# A minibinder against a lipocalin-like protein

## The starting design

The starting design was a 77-residue minibinder set against a lipocalin-like domain-containing protein from Sphingobacteriaceae. All structures and binding outcomes here are predictions, with no measurements behind them.

Target sequence: MKTFTFKNWMFLCLGIMVVGLGACSKETVDNMGRDTALNIIRTGTWESWTKTVAGSSNPDLNVTVQILEEGETLNFDKDGAWHKKNDGTAQSHTYHMPTSKSMVFDGVEYQIKESIVGGVSTLTLTHIEGAVTTTMVFKRKR

Starting binder: EPPLVDIENIPFEEAERILAERGINLRAAAEAMPVPPSETSSRWVRQRGRAFRVTFYPGGRVAVRPEDLRRARRLRQ

A model of the two together, with the target as the first chain:
């Protein structure tokens, strides 16, 4: 007669939902981590950006350049990274994150030193080519 | 060291040669820039523990002013 109740349908639907949730891929989880890191990086203003080349056997080639002068800023948004210069102009840079731990910046792929899961005050990008390491350090406006 | 601190508005290759004699590698500083400037730009560079300001002008010309900012008690603003 009645062997099926509303409770039985509720448990069946719940079981399907649990199975569906457990099927998330590694790629889906990494994309969530990347999107979180992007949102954190895009929030607020960066006031320092330096680039260091190190590890050359010729010490003259090992240099540090202060790319943001005093009073200049960098802001990441969905359309680019924007360097606002003291003369009132802005220069754009391209960027995207292939993974939660890497960034392609102006066409070069860097590894991100920090685990960006919450607020960060420093972003460190590292690219290694042979013995030479290129490091970019960005610091918050504070 | 020679008191040649006013390298102003000369071709990059000439500045490179002059500064190499003073132990400054201008080409390394230019190559470390993230994007070649299309207009006049100035940047601080540190190389081998020395700091200097490089200005790039359109047409491949440069100016360089080595300074010790720690000793500047009365910088004219």
């Amino acid at each position: 007669m009645k062997t099926f109740t509303f409770k039985n349908w509720m448990f069946l639907c719940l079981g399907i939902m649990v199975v569906g949730l457990g099927a998330c891929s590694k790629e889906t989880v990494d994309n969530m981590g990347r999107d979180t890191a992007l949102n954190i990086i895009r929030t607020g203003t960066w006031e320092s950006w330096t680039k260091t080349v190190a590890g050359s056997s010729n010490p003259d080639l090992n240099v540090t350049v202060q790319i943001l002068e005093e009073g200049e800023t960098l802001n990441f948004d969905k359309d680019g990274a924007w360097h606002k210069k003291n003369d009132g102009t802005a220069q754009s840079h391209t960027y995207h994150m292939p993974t939660s731990k890497s960034m392609v910046f102006d066409g070069v792929e860097y590894q991100i030193k920090e685990s960006i899961v919450g607020g960060v005050s420093t972003l460190t990008l590292t690219h290694i080519e042979g013995a030479v390491t290129t490091t970019m350090v960005f610091k918050r406006k504070r | 060291e020679p008191p040649l601190v006013d390298i102003e508005n000369i071709p990059f290759e000439e500045a490179e040669r002059i500064l190499a004699e003073r132990g400054i590698n201008l080409r390394a500083a230019a190559e470390a820039m993230p994007v070649p400037p299309s207009e006049t730009s100035s940047r601080w560079v540190r190389q081998r523990g020395r700091a200097f300001r490089v200005t790039f002008y359109p047409g491949g010309r440069v100016a360089v002013r080595p300074e010790d900012l720690r000793r500047a008690r009365r910088l004219r603003q």

The binder's first strand paired with a target strand, Trp44 and Arg46 making backbone hydrogen bonds to target Gln66 and Thr64. Binder Gln47 hydrogen-bonded to the backbone of target Asp60, while the backbone of Ala32, in the binder's second helix, bonded to target Lys51. Salt bridges joined binder Glu39, Arg48 and Arg53 to target Lys85, Asp60 and Glu69, respectively.

Each step modified the template, meaning the best design so far, and was compared with it. All substitutions were in the binder.

## Step 1: p.Ser41Asp

With p.Ser41Asp, predicted affinity was much higher. In the first strand, serine had no steady partner, whereas aspartate formed a salt bridge with target Lys85, taking over from binder Glu39. A better-placed negative charge plausibly helped in this setting. The variant became the template.

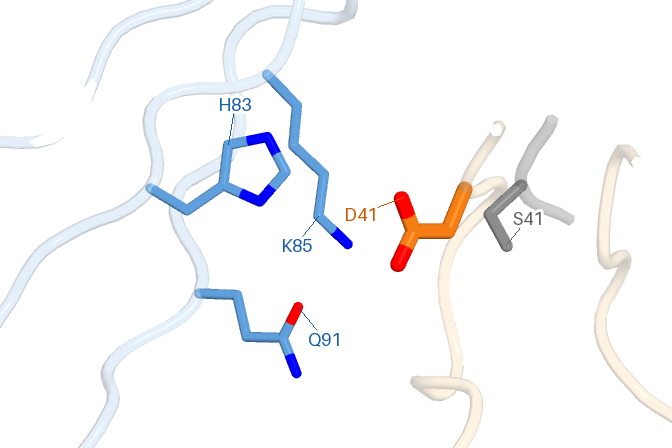
Binder p.Ser41Asp, with the old side chain gray, the new one orange, and target His83, Lys85 and Gln91 blue. Throughout, dashed lines are the polar contacts of just the one model drawn; the description keeps to bonds found in a majority of the models.

## Step 2: p.Ala32Thr, p.Glu39Met, p.Trp44Phe, p.Gln47Met

These substitutions were predicted to weaken binding greatly. Thr32 rested against target Lys51 and Val65 but lacked alanine's backbone hydrogen bond. Met47 lost the bond to target Asp60, Met39 left target Thr89, and Phe44 preserved the strand pairing. The missing hydrogen bonds may have mattered, though no cause was isolated.

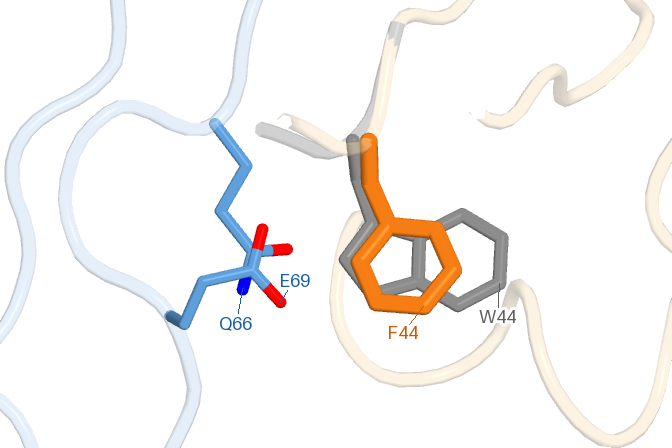
Binder p.Trp44Phe with target Gln66 and Glu69.

## Step 3: p.Glu31Met, p.Asp41Thr, p.Ser42Glu, p.Arg43Val

Predicted affinity was far lower for this set. Thr41 reduced the salt bridge with target Lys85 to a hydrogen bond, and Glu42 brought a like charge near target Glu69, suggesting a poorer electrostatic match. Val43 kept contact with target Val65 but not Ile67, and Met31 had no steady partner.

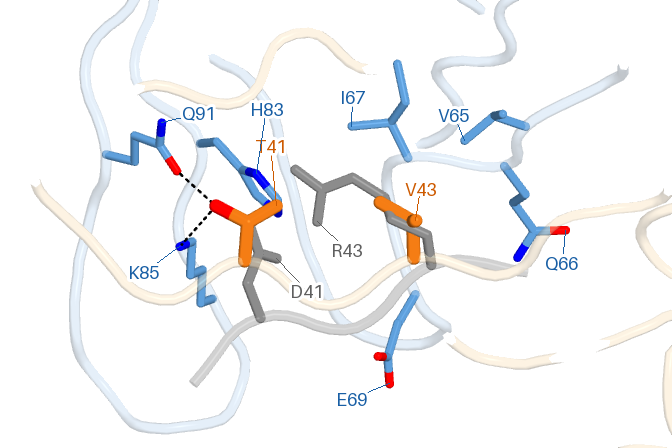
Binder p.Arg43Val and p.Asp41Thr with target Val65, Ile67 and Lys85.

## Step 4: p.Pro34Gly

The loop substitution p.Pro34Gly lowered predicted affinity. Proline had only grazed target His93 and glycine made no lasting contact, so the contacts explain little. Glycine may have loosened a loop that proline held in shape.

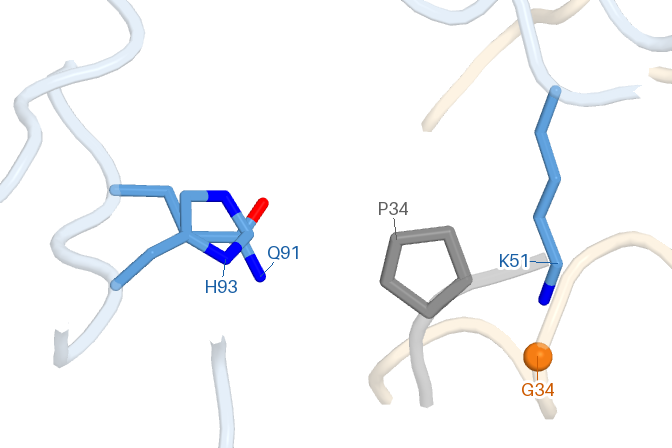
Binder p.Pro34Gly with target Lys51, Gln91 and His93.

## Step 5: p.Pro37Leu, p.Gln47Leu

This pair was predicted to weaken binding sharply, and the complex could not be modelled reliably. Pro37 had brushed target Lys85 and Gln91. Leucine's side chain cannot reproduce the hydrogen bond from Gln47 to target Asp60, but either substitution could have been responsible.

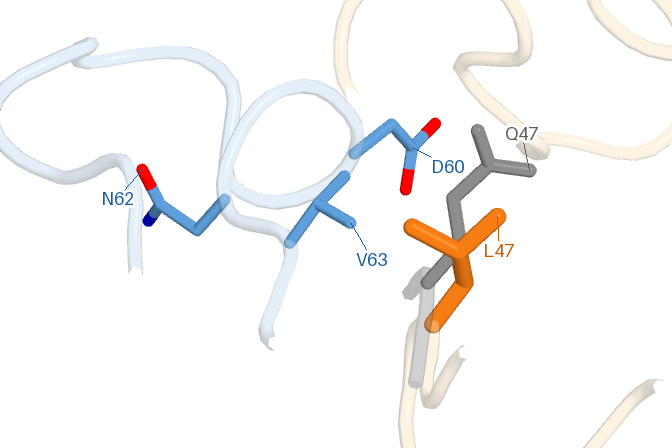
Binder p.Gln47Leu with target Asp60, Asn62 and Val63.

## Step 6: p.Arg43Asp

Predicted affinity was essentially unchanged by p.Arg43Asp, and the template was retained. Arginine had lain against target Val65 and Ile67; aspartate touched only the former. Tolerance of a charge reversal suggests that this strand position did not depend on positive charge.

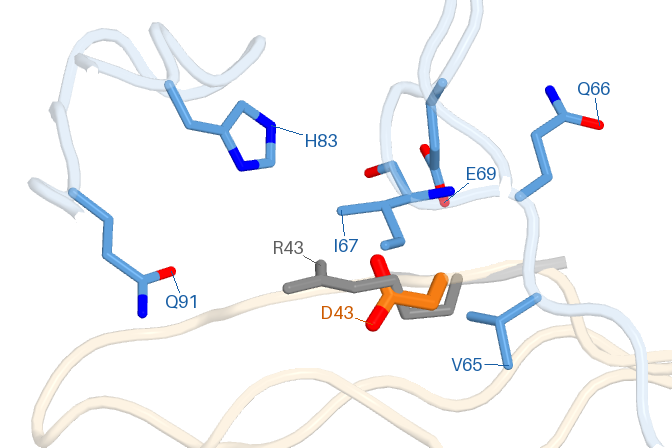
Binder p.Arg43Asp with target Val65, Ile67 and Glu69.

## Step 7: p.Glu39Leu, p.Arg43Leu, p.Gln47Glu, p.Arg53Gln

Together these gave much lower predicted affinity, with no dependable placement of the binder. Glu39 and Arg43 had touched target Thr89 and Val65, respectively. Removing the Arg53 salt bridge and putting the acidic Glu47 near target Asp60 are possible, unseparated explanations.

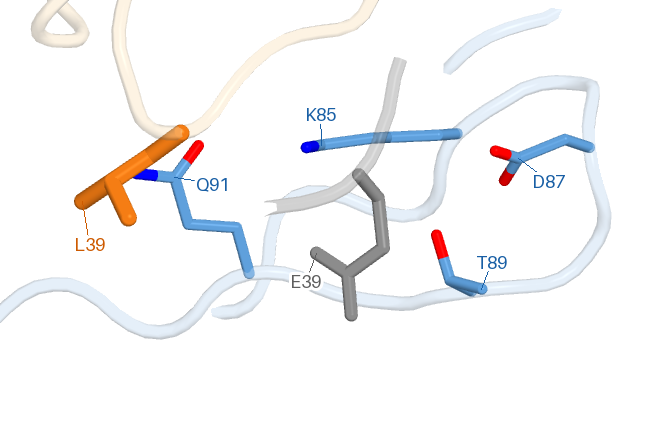
Binder p.Glu39Leu, overlaid on the earlier design's pose, with target Lys85, Asp87, Thr89 and Gln91.

## Step 8: p.Arg43Thr, p.Trp44Tyr

Changing these strand neighbours was predicted to weaken binding severely. Thr43 exchanged contact with target Ile67 for a hydrogen bond to the backbone of target Gln66. Tyr44 kept the strand pairing and also touched target Glu69. These modest shifts do not account for so large a loss.

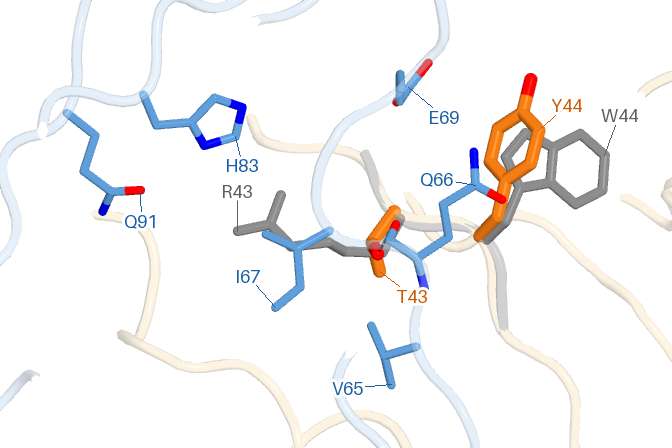
Binder p.Arg43Thr and p.Trp44Tyr with target Val65, Gln66, Ile67 and Glu69.

## Step 9: p.Ala32Arg, p.Val45Met

Predicted affinity was lower with these larger side chains. Arg32 reached target Val53, Leu61 and Val63, and Met45 also met target Val63. However, position 32 lost its backbone bond to target Lys51, and binder Met33 left target Val65. Crowding, or a charge on a hydrophobic surface, may have outweighed the added packing.

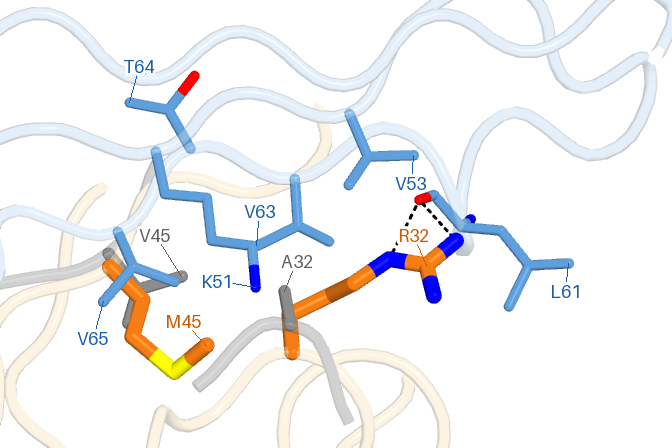
Binder p.Ala32Arg and p.Val45Met with target Lys51, Val53, Leu61 and Val63.

## Step 10: p.Gln47Phe

On its own, p.Gln47Phe was predicted to weaken binding. Phenylalanine still lay against target Val63 but could not hydrogen-bond to the backbone of target Asp60, which also lost its bond to binder Asn25. Glutamine's amide apparently supplied an anchor that hydrophobic bulk could not replace.

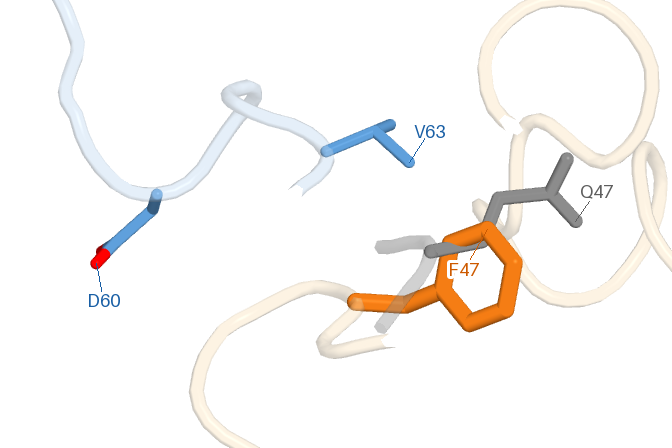
Binder p.Gln47Phe with target Asp60 and Val63.

## Step 11: p.Ala29Val, p.Met33Ala

Predicted affinity was higher with this pair, which entered the template. Val29, like alanine, only skimmed target Val63. In the following loop, Ala33 touched target Ile67 as well as methionine's partner, target Val65. Binder Pro36 met target Gln91, and Glu39 replaced Asp41 in the salt bridge to target Lys85. The loop may have settled better, though neither substitution was tested alone.

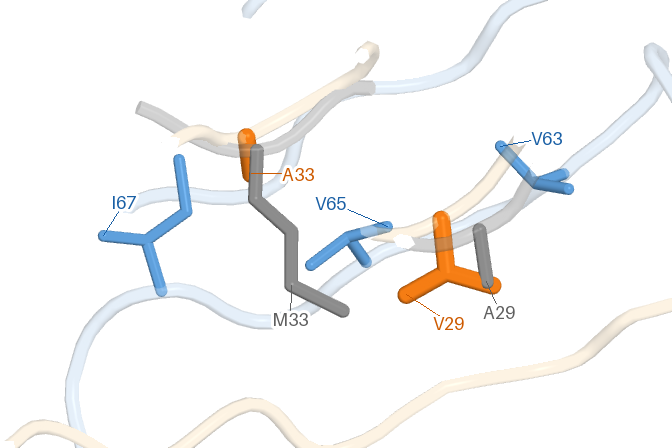
Binder p.Met33Ala and p.Ala29Val with target Val63, Val65 and Ile67.

## Step 12: p.Asp6Phe, p.Arg27Asp, p.Ala32Lys, p.Leu69Ala

This combination had far lower predicted affinity and yielded no trustworthy complex. Binder Asp6, Arg27 and Leu69 had made little or no target contact. Lys32 may have been poorly suited to target Lys51 and the nearby valines, but effects on the binder's fold were also possible.

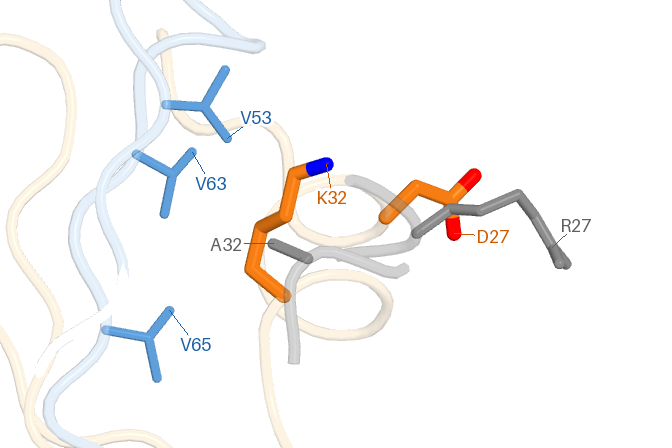
Binder p.Ala32Lys and p.Arg27Asp with target Val53, Val63 and Val65.

## Step 13: p.Glu39Leu, p.Asp41Glu, p.Gln47Phe, p.Leu69Phe

These substitutions were predicted to weaken binding greatly, leaving the binder's position uncertain. Leu39 removed the charge paired with target Lys85, and Phe47 repeated an unfavorable substitution. Both may have contributed, while the roles of Glu41 and Phe69 remained unclear.

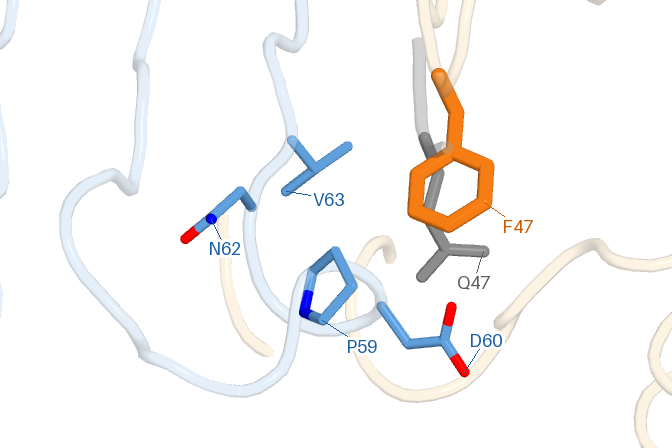
Binder p.Gln47Phe with target Pro59, Asp60, Asn62 and Val63.

## Step 14: p.Glu13Ala, p.Ala32Leu, p.Asp41Ala, p.Gln77Arg

This set was predicted to strengthen binding and was carried forward whole. Leu32 kept the backbone bond to target Lys51 while nestling against that residue and target Val53, Val63 and Val65. That hydrophobic fit is a plausible but unisolated explanation. Positions 13 and 77 had no steady target contact before or after. Ala41 scarcely reached target Lys85, perhaps tolerable because binder Glu39 now supplied the salt bridge.

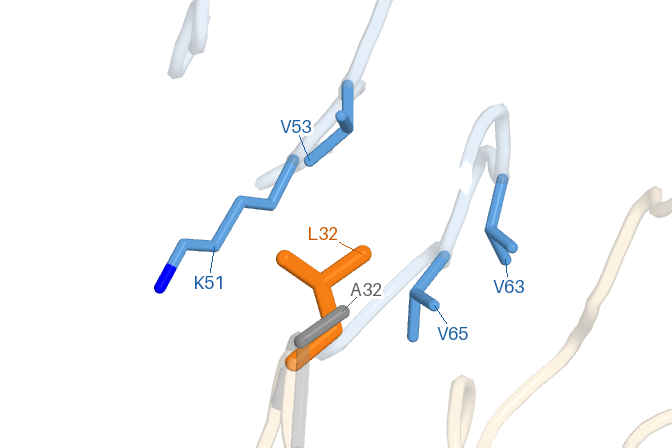
Binder p.Ala32Leu with target Lys51, Val53, Val63 and Val65.

## Step 15: p.Leu32Ala, p.Arg46Ile

Predicted affinity fell with this pair. Ala32 gave up the packing against the target valines, whereas Ile46 preserved the backbone pairing with target Thr64. This supported a role for Leu32 without excluding a cost from losing Arg46.

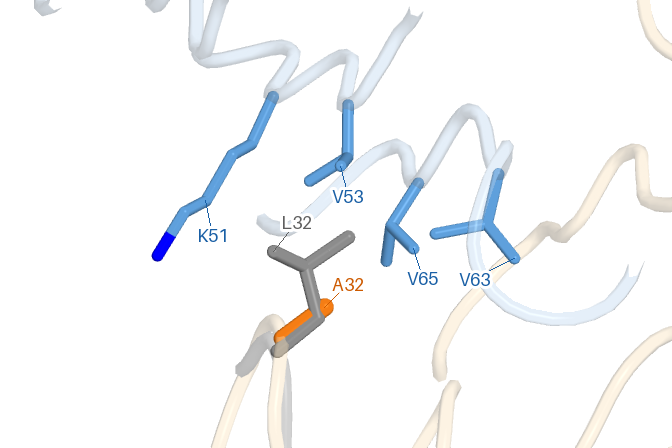
Binder p.Leu32Ala with target Lys51, Val53, Val63 and Val65.

## Step 16: p.Asn25His, p.Arg53Asn

These two substitutions were predicted to weaken binding. His25 touched target Asp60 as asparagine had, but the short, neutral Asn53 lost the second strand's salt bridge to target Glu69. Binder Trp44 also lost its hydrogen bond to that glutamate, so poorer pairing there was a likely contributor.

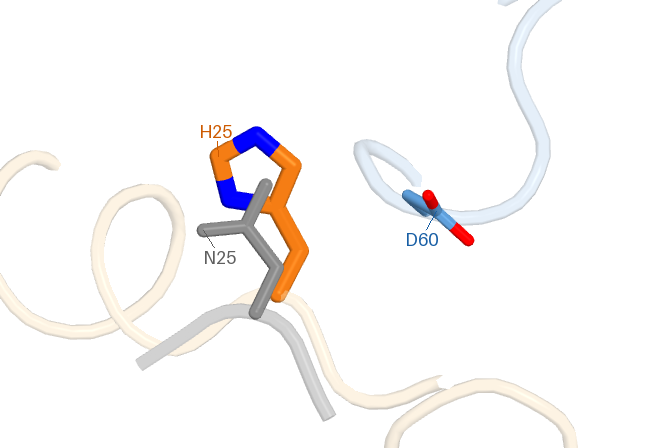
Binder p.Asn25His with target Asp60.

## The resulting design

The template from step 14 was best overall, with a confidently modelled interface and far higher predicted affinity than the start. It carried p.Glu13Ala, p.Ala29Val, p.Ala32Leu, p.Met33Ala, p.Ser41Ala and p.Gln77Arg.

Final binder: EPPLVDIENIPFAEAERILAERGINLRAVAELAPVPPSETASRWVRQRGRAFRVTFYPGGRVAVRPEDLRRARRLRR

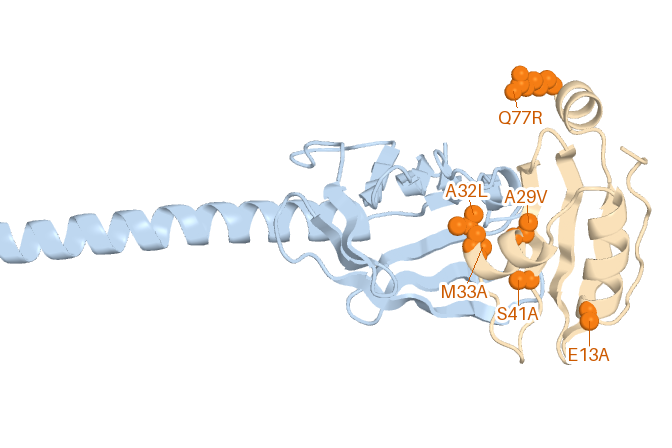
The final complex, with the target pale blue, the binder pale orange and side chains differing from the start as orange spheres.

## What this target wants

The predictions favored a binder strand paired through Trp44 and Arg46 with target Gln66 and Thr64, and glutamine at 47 to hydrogen-bond to the backbone of target Asp60. They also favored leucine at 32 over the target's valine patch, with valine at 29 and a small residue at 33, although that evidence came from combined substitutions.

Around this core, the preferred designs placed Arg48 and Arg53 against target Asp60 and Glu69, and an acid at 39 or 41 against target Lys85. Binder position 43 tolerated charge reversal. The predictions argued against glycine at 34 and phenylalanine at 47 and, less directly, against other replacements of Gln47, smaller aromatics at 44, positive charge at 32 and an acid at 42.